# Substitutions in a minibinder against a Halodesulfovibrio DUF1937 family protein

The binder covered a patch of this DUF1937 family protein made up of a loop, a helical stretch and a neighbouring strand, where acidic side chains and arginines lie among hydrophobic ones. The 94-residue minibinder faced it with its first two helices. Every structure and outcome here was computed, and none was measured.

Target sequence: MLKVFIACPYTQSDKSICHEQFLVATQLASDIIASDAAAFSPVTHGHPIITQRSDSSMSWKNLRKQSLSFHNWADALLVVDLPSTSECAVIQEDIALFREAEKPVRFIDPSHIQNQLNTLLEEFKRSKLSRL

Starting binder: GLSAEDRREFYREVFRENSRYWEELARLGKKREAKRLLSLYREFWKAFREYSRSGGKDSKRLREAIRRLMDFLEKSGSEEARRFAEVLRRFLRQ

Co-folded model of the target and the binder:
Amino acid sequence: MLKVFIACPYTQSDKSICHEQFLVATQLASDIIASDAAAFSPVTHGHPIITQRSDSSMSWKNLRKQSLSFHNWADALLVVDLPSTSECAVIQEDIALFREAEKPVRFIDPSHIQNQLNTLLEEFKRSKLSRL
Amino acid sequence: GLSAEDRREFYREVFRENSRYWEELARLGKKREAKRLLSLYREFWKAFREYSRSGGKDSKRLREAIRRLMDFLEKSGSEEARRFAEVLRRFLRQ
């Protein structure tokens, strides 16, 4: 089974924006799972945890450490292309780590997931088979 | 300097070209070149972030990072490297 890591920006300082980012990451994860693949997103996991607490200044470095453990699990990185994506250091680190591991990295436009996803998942499946 | 929207589009173009060329190098087994590209892209991104934080006003480090990346790309012979270099060259003309 193909295993996909989803990198999506998360603007914790703006509650409305981070909620929209959570919904985008969740829709993408849902579509991947519906296509008979596995998906993990730090945003879909972390957003309910973060919003369960009232302390908006808390450092979530332990959530990042947990998310990094899923890099070994994943076969591929799928990056959600939102306006803030280019400014997100966490996403740039994910990209670098997946490339160093020789795992494929692709961007997806979240406003047109259905037009792109099957092609991207097939590319990921081909890449995984060539590494075996 | 470029507007916020134009800076984002420039970054997206650079990211797409970098990804395409990196995959080509990996497919051809050119591991040293792929590793060098990764390092140059990290330098580009750091410089781009500083440029973006200045509101597009302080481009000195970005232009230096672009120049180093273009020098690397121009040593290739591939169409992927040429396309990537052209995106970067357009920025330098502005």

## Tyrosine 11 to alanine

Binder Tyr11, in helix 1, rested on target Ser86 and hydrogen-bonded to Gln92. As a result of the substitution, predicted affinity was lost. The mutant had no reliable pose, so the missing ring and hydroxyl may have helped seat the helix.

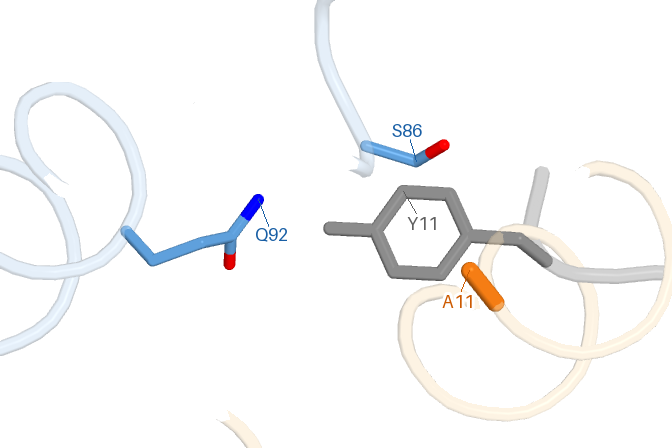
Tyrosine 11 to alanine, with the old side chain gray, the new one orange, and target Ser86 and Gln92 blue. In every panel, a dashed line is a polar contact in that particular model; the discussion ignores those that don't recur across predictions.

## Serine 19 to asparagine

Further along helix 1, Ser19 hydrogen-bonded to target Arg99. With asparagine there, affinity was predicted to increase greatly, and the mutant became the running best. Asn19 kept the bond and also reached target Phe107, so its extra length probably helped. Binder Arg8 and Phe15 added contacts, although Trp45 lost its bond to the target's Ser86 backbone.

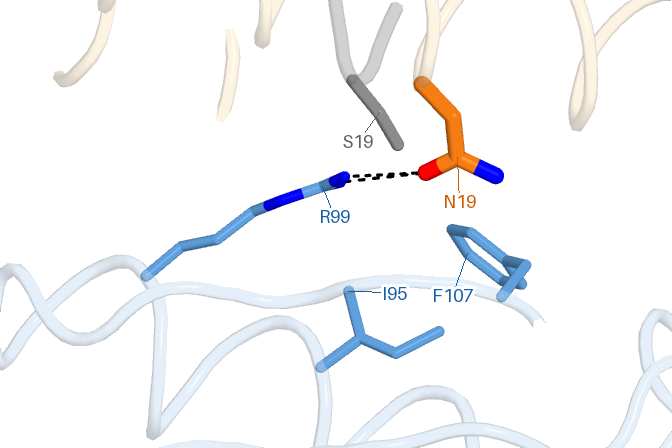
Serine 19 to asparagine, with target Ile95, Arg99 and Phe107.

## Arginine 12 to histidine and leucine 38 to tyrosine

Binder Arg12 bonded to the target's Pro83 backbone and paired with Glu87, while Leu38, in helix 2, lay against target Arg99 and Glu100. Compared with the running best, this mutant showed a large loss of computed affinity. His12 only grazed the target, Tyr38 moved onto target Ala96, and binder Arg42 lost its salt bridge to Glu100. The broken charge pairs probably mattered, but neither substitution could be singled out.

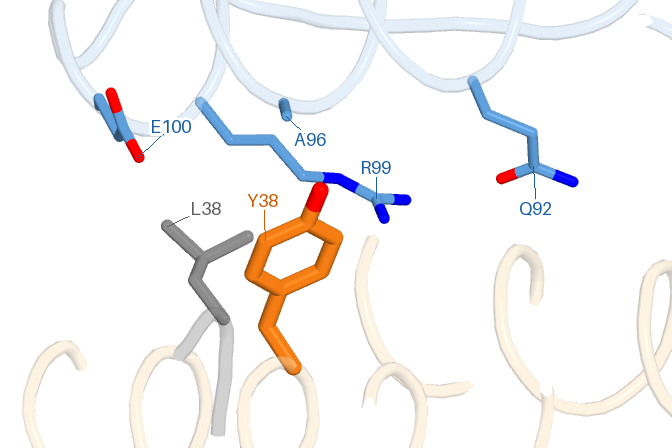
Leucine 38 to tyrosine, with target Gln92, Ala96, Arg99 and Glu100.

## Lysine 31 to tyrosine and tyrosine 41 to glutamine

In helix 2, Lys31 formed a salt bridge with target Glu102, and Tyr41 brushed target Gln92. The prediction for this pair was severely impaired binding. No dependable pose emerged. Removing the lysine's charge was a plausible cause, though Gln41 may have contributed.

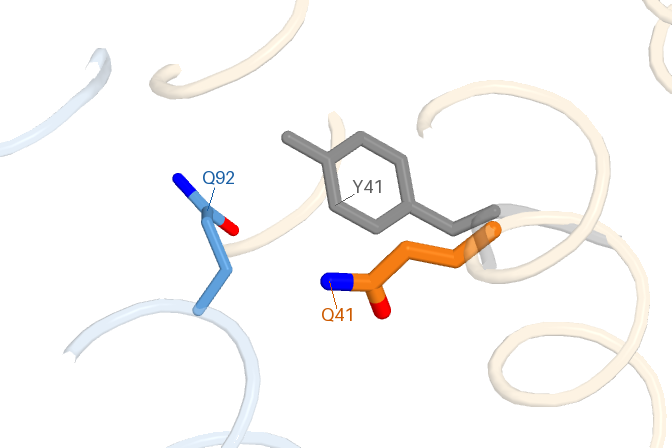
Tyrosine 41 to glutamine, laid onto the earlier pose near target Gln92.

## Glutamate 23 to glutamine

Glu23, in helix 1, paired with target Arg99 and Arg106. The substitution cost the binder predicted affinity. Gln23 hydrogen-bonded to the target's Val105 backbone instead. Since the two side chains are nearly the same size, the negative charge was probably what suited this spot.

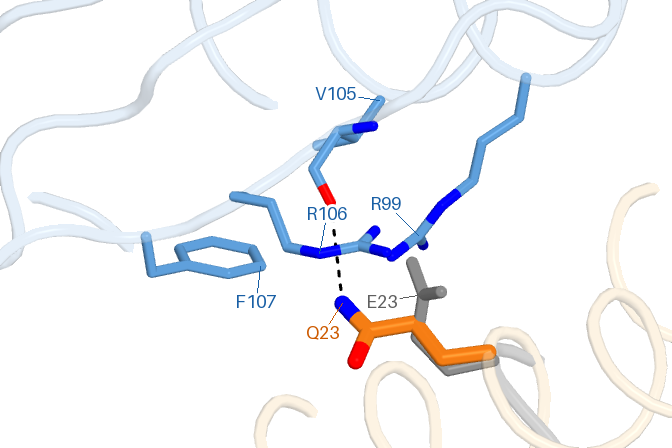
Glutamate 23 to glutamine, with target Arg99, Val105, Arg106 and Phe107.

## Arginine 8 to asparagine

Early in helix 1, Arg8 leaned on target Glu87. With asparagine in its place, affinity was expected to decrease. Asn8 hardly reached Glu87, suggesting that it was too short for this acidic edge, or that the charge was missed.

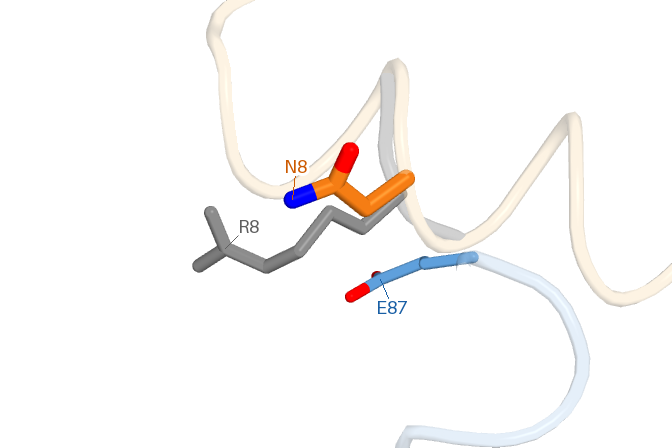
Arginine 8 to asparagine, with target Glu87.

## Leucine 38 to phenylalanine

Binder Leu38, lying against target Arg99 and Glu100, was next changed alone. Relative to the running best, the mutant showed a steep drop in modelled affinity. It could not be placed with confidence, perhaps because a rigid ring was too bulky against the target helix.

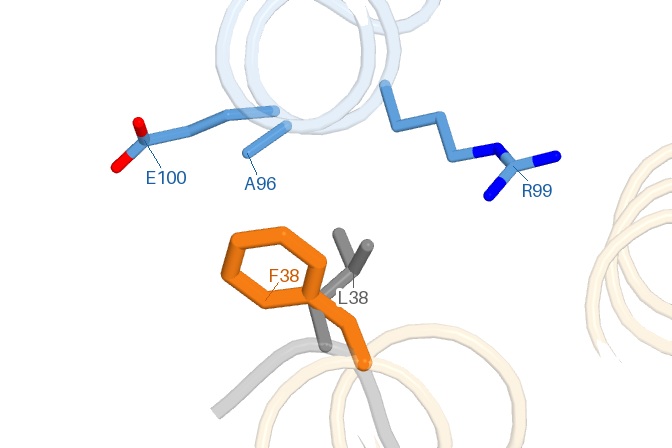
Leucine 38 to phenylalanine, with target Ala96, Arg99 and Glu100.

## Asparagine 19 to phenylalanine

Binder Asn19 hydrogen-bonded to target Arg99 and touched Phe107. Modelling gave much weaker binding for the mutant, and its pose was uncertain. Phenylalanine cannot make the bond that serine and asparagine both made, and it may also have crowded the site.

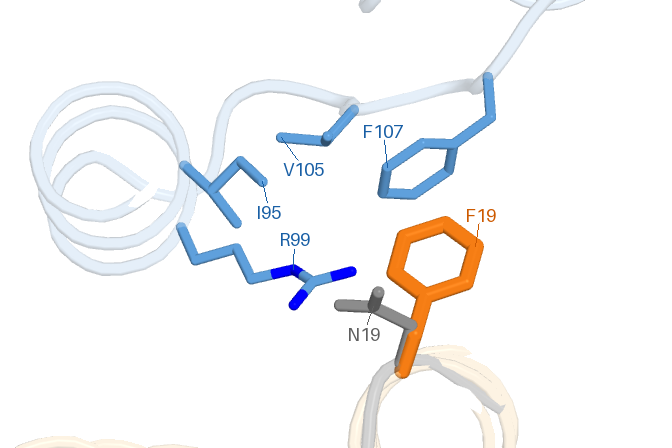
Asparagine 19 to phenylalanine, laid onto the earlier pose with target Ile95, Arg99, Val105 and Phe107.

## Leucine 38 to lysine

Binder Leu38 offered a nonpolar surface to target Arg99 and Glu100. With the change to lysine, much predicted affinity was lost. Lys38 did form a salt bridge with Glu100, while binder Phe15 left target Gln92. The new charge pair apparently could not replace compact hydrophobic packing.

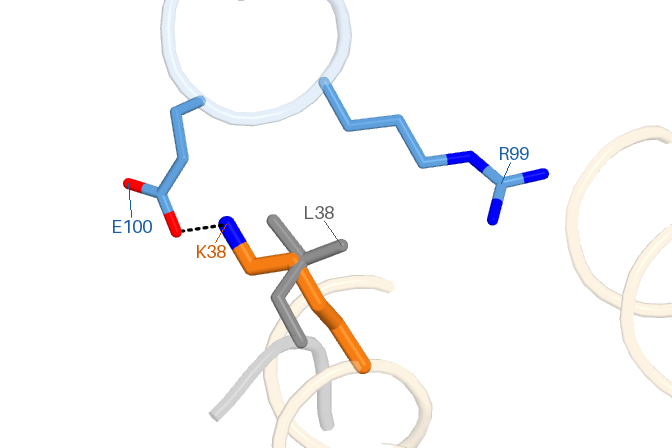
Leucine 38 to lysine, with target Arg99 and Glu100.

## Tryptophan 22 to tyrosine and tyrosine 41 to glutamate

Trp22, in helix 1, lay on target Arg99, and binder Tyr41 only skimmed Gln92. With both substitutions, affinity was predicted to increase, making this the running best. Tyr22 stayed on Arg99 and bonded to its backbone, while Glu41 packed against it and formed a salt bridge. The pose shifted, bringing binder Arg8 to target Asp81 and Pro83, and binder Tyr11 to Phe107. Fuller engagement of Arg99 probably helped, though the credit belonged to the pair.

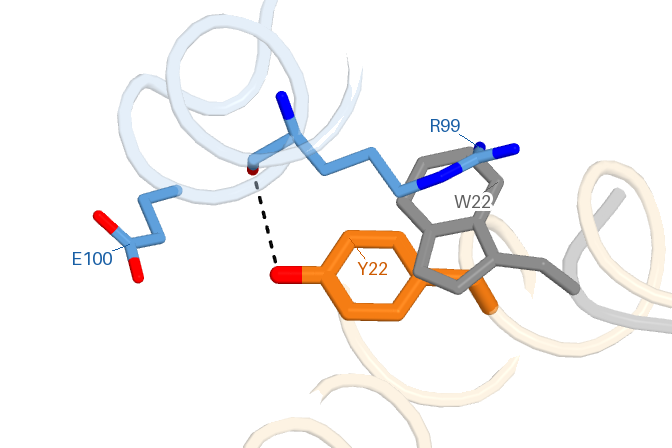
Tryptophan 22 to tyrosine, with target Arg99 and Glu100.

## Arginine 8 to methionine and tyrosine 22 to arginine

Binder Arg8 now paired with target Asp81 and touched Pro83, while binder Tyr22 held Arg99. Against the running best, the mutant showed a loss of predicted affinity. Met8 made only glancing contacts, and Arg22 still met Arg99 but brought like charges together. The lost bonds, the repulsion or both could have been responsible.

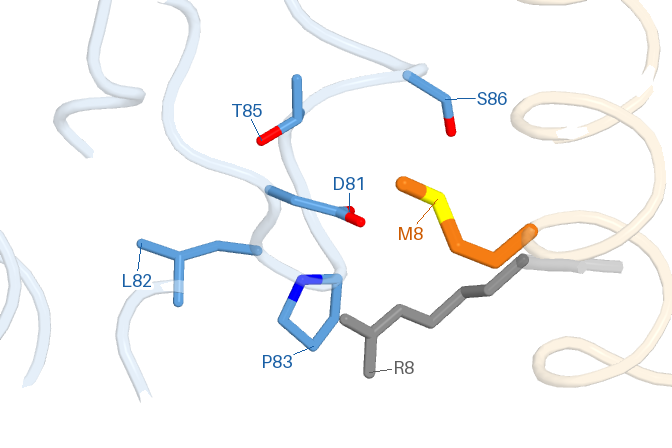
Arginine 8 to methionine, with target Asp81, Leu82, Pro83, Thr85 and Ser86.

## Leucine 38 to isoleucine

In the shifted pose, binder Leu38 touched target Ala96, Arg99 and Glu100. The prediction for isoleucine was improved binding, and the substitution was carried forward. Ile38 touched the same residues, so the contacts did not explain the gain. Its different branching may have fitted more snugly.

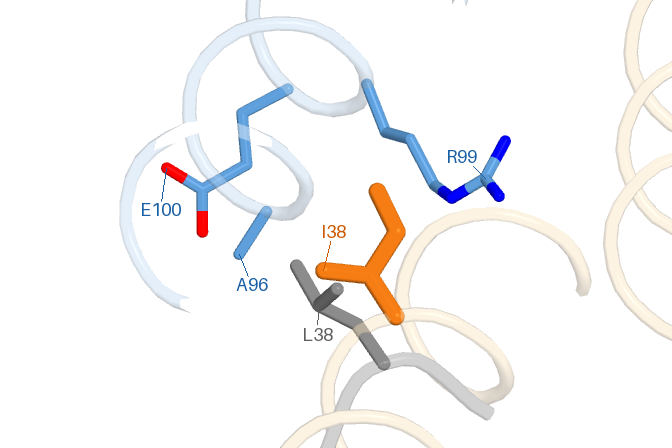
Leucine 38 to isoleucine, with target Ala96, Arg99 and Glu100.

## Alanine 26 to arginine

Ala26, late in helix 1, had no lasting contact with the target. Predicted affinity was essentially neither gained nor lost, and the running best stood. Arg26 lay against target Glu102 with a salt bridge and a backbone hydrogen bond. The cost of ordering and desolvating a long side chain may have cancelled their benefit.

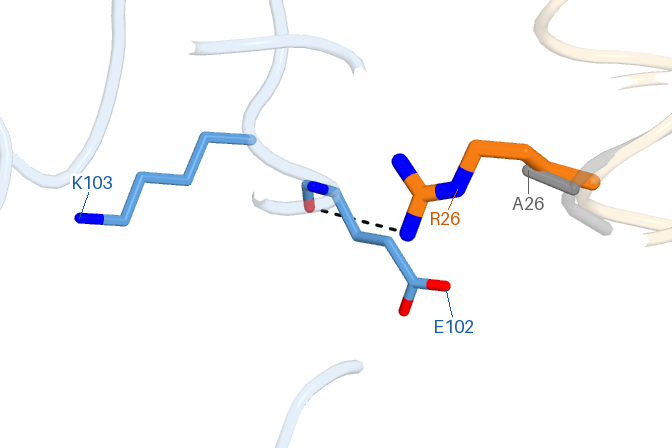
Alanine 26 to arginine, with target Glu102 and Lys103.

## Arginine 8 to histidine and tryptophan 45 to phenylalanine

Binder Arg8 held target Asp81 by a salt bridge and a backbone bond and touched Pro83, while Trp45, in helix 2, covered target Gln92. With both replaced, affinity was expected to stay about level, and neither was kept. His8 hydrogen-bonded to Asp81 and still met Pro83, and Phe45 remained on Gln92, so each seemed to do similar work to its predecessor.

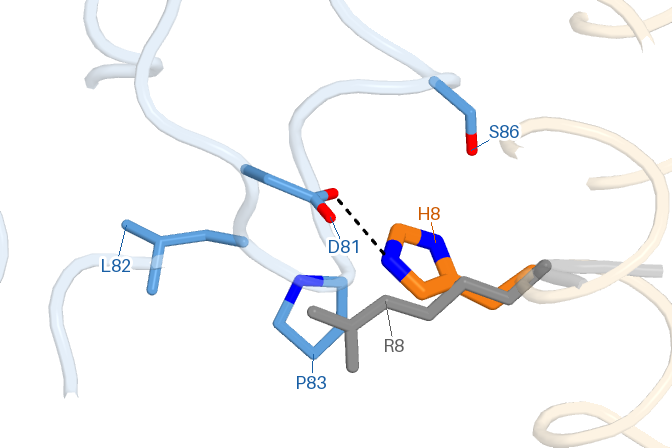
Arginine 8 to histidine, with target Asp81, Leu82, Pro83 and Ser86.

## Tyrosine 11 to glutamine and arginine 12 to tyrosine

Binder Tyr11 sat against target Ser86 and Phe107, and binder Arg12 paired with Asp81. Compared with the running best, the mutant showed little change in computed affinity and was not kept. In a shifted pose, Gln11 bonded to the target's Ser86 backbone and touched Glu87, and Tyr12 lay on target Pro83. These contacts may have offset the loss of both arginines' bridges to Asp81.

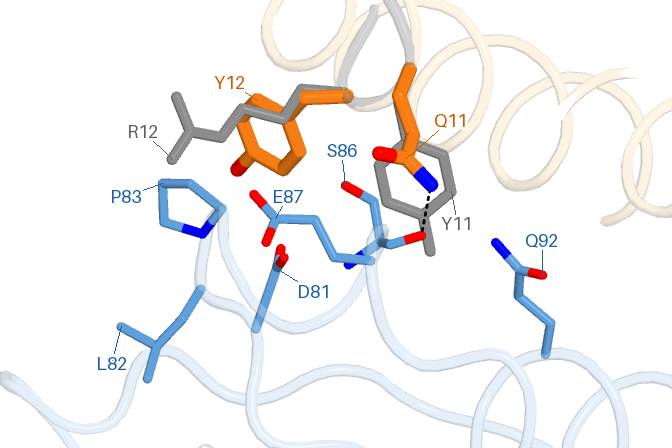
Tyrosine 11 to glutamine and arginine 12 to tyrosine, with the old binder laid onto the new pose near target Asp81, Pro83, Ser86 and Glu87.

## Arginine 12 to tyrosine

Here binder Arg12, the partner of target Asp81, was replaced while Tyr11 remained. Modelling returned sharply impaired binding. The pose moved and Tyr12 bonded to the target's Leu82 backbone, but binder Arg8 lost Asp81 and Tyr11 left Phe107. Without Gln11, there was apparently too little to compensate for the lost salt bridges.

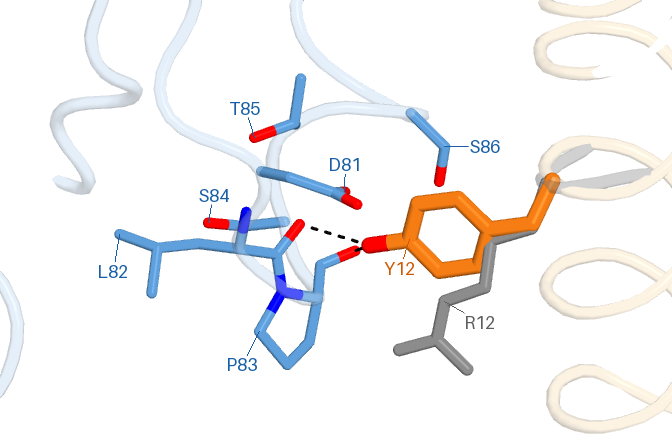
Arginine 12 to tyrosine, with the old binder laid onto the new pose near target Asp81, Leu82 and Pro83.

## Tyrosine 11 to glutamine

Binder Tyr11, against target Ser86 and Phe107, was replaced while Arg12 remained. As a result, predicted affinity was lost. Gln11 again bonded to the Ser86 backbone in a shifted pose, and both binder arginines left target Asp81, with Arg12 pairing with Glu87 instead. Each substitution was thus harmful alone although the pair was neutral, perhaps because Tyr12 suited the pose that came with Gln11.

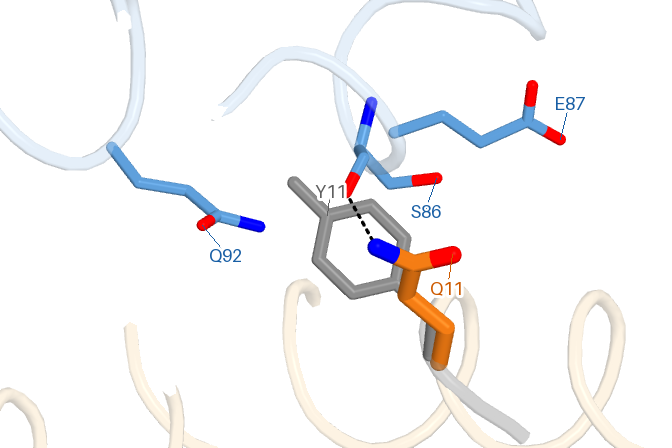
Tyrosine 11 to glutamine, with the old binder laid onto the new pose near target Ser86, Glu87 and Gln92.

## The overall best design

The best design carried serine 19 to asparagine, tryptophan 22 to tyrosine, leucine 38 to isoleucine and tyrosine 41 to glutamate. It was predicted to bind far better than the starting binder, with a confidently modelled interface.

Final binder: GLSAEDRREFYREVFRENNRYYEELARLGKKREAKRLISLEREFWKAFREYSRSGGKDSKRLREAIRRLMDFLEKSGSEEARRFAEVLRRFLRQ

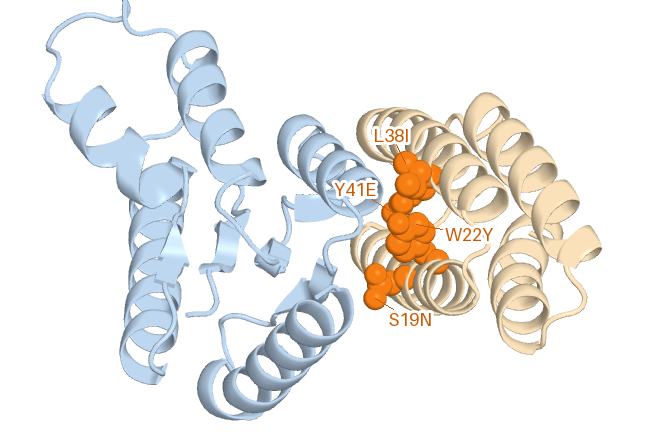
The final complex, with the target pale blue, the binder pale orange and the substituted side chains as orange spheres.

## What the predictions favored

The predictions favored surrounding target Arg99 with complementary binder side chains: a small amide at 19, a hydrogen-bonding aromatic at 22 together with an acid at 41, and a branched aliphatic residue at 38, preferably isoleucine. They also favored an acid at 23 facing target Arg106, tyrosine at 11 against Ser86 and Phe107, and arginines at 8 and 12 facing Asp81.

Binder Phe15 covered the target strand, Trp45 lay on Gln92, and Lys31 and Arg42 paired with target Glu102 and Glu100, although no mutant tested these individually. Histidine at 8 with phenylalanine at 45 was tolerated.

The changes to avoid, by these predictions, were a ring or lysine at 38, phenylalanine at 19, a neutral amide at 8 or 23, alanine at 11, and either glutamine at 11 or tyrosine at 12 without the other. An added salt bridge was not enough by itself, since it brought no predicted gain at 26 and did not rescue lysine at 38.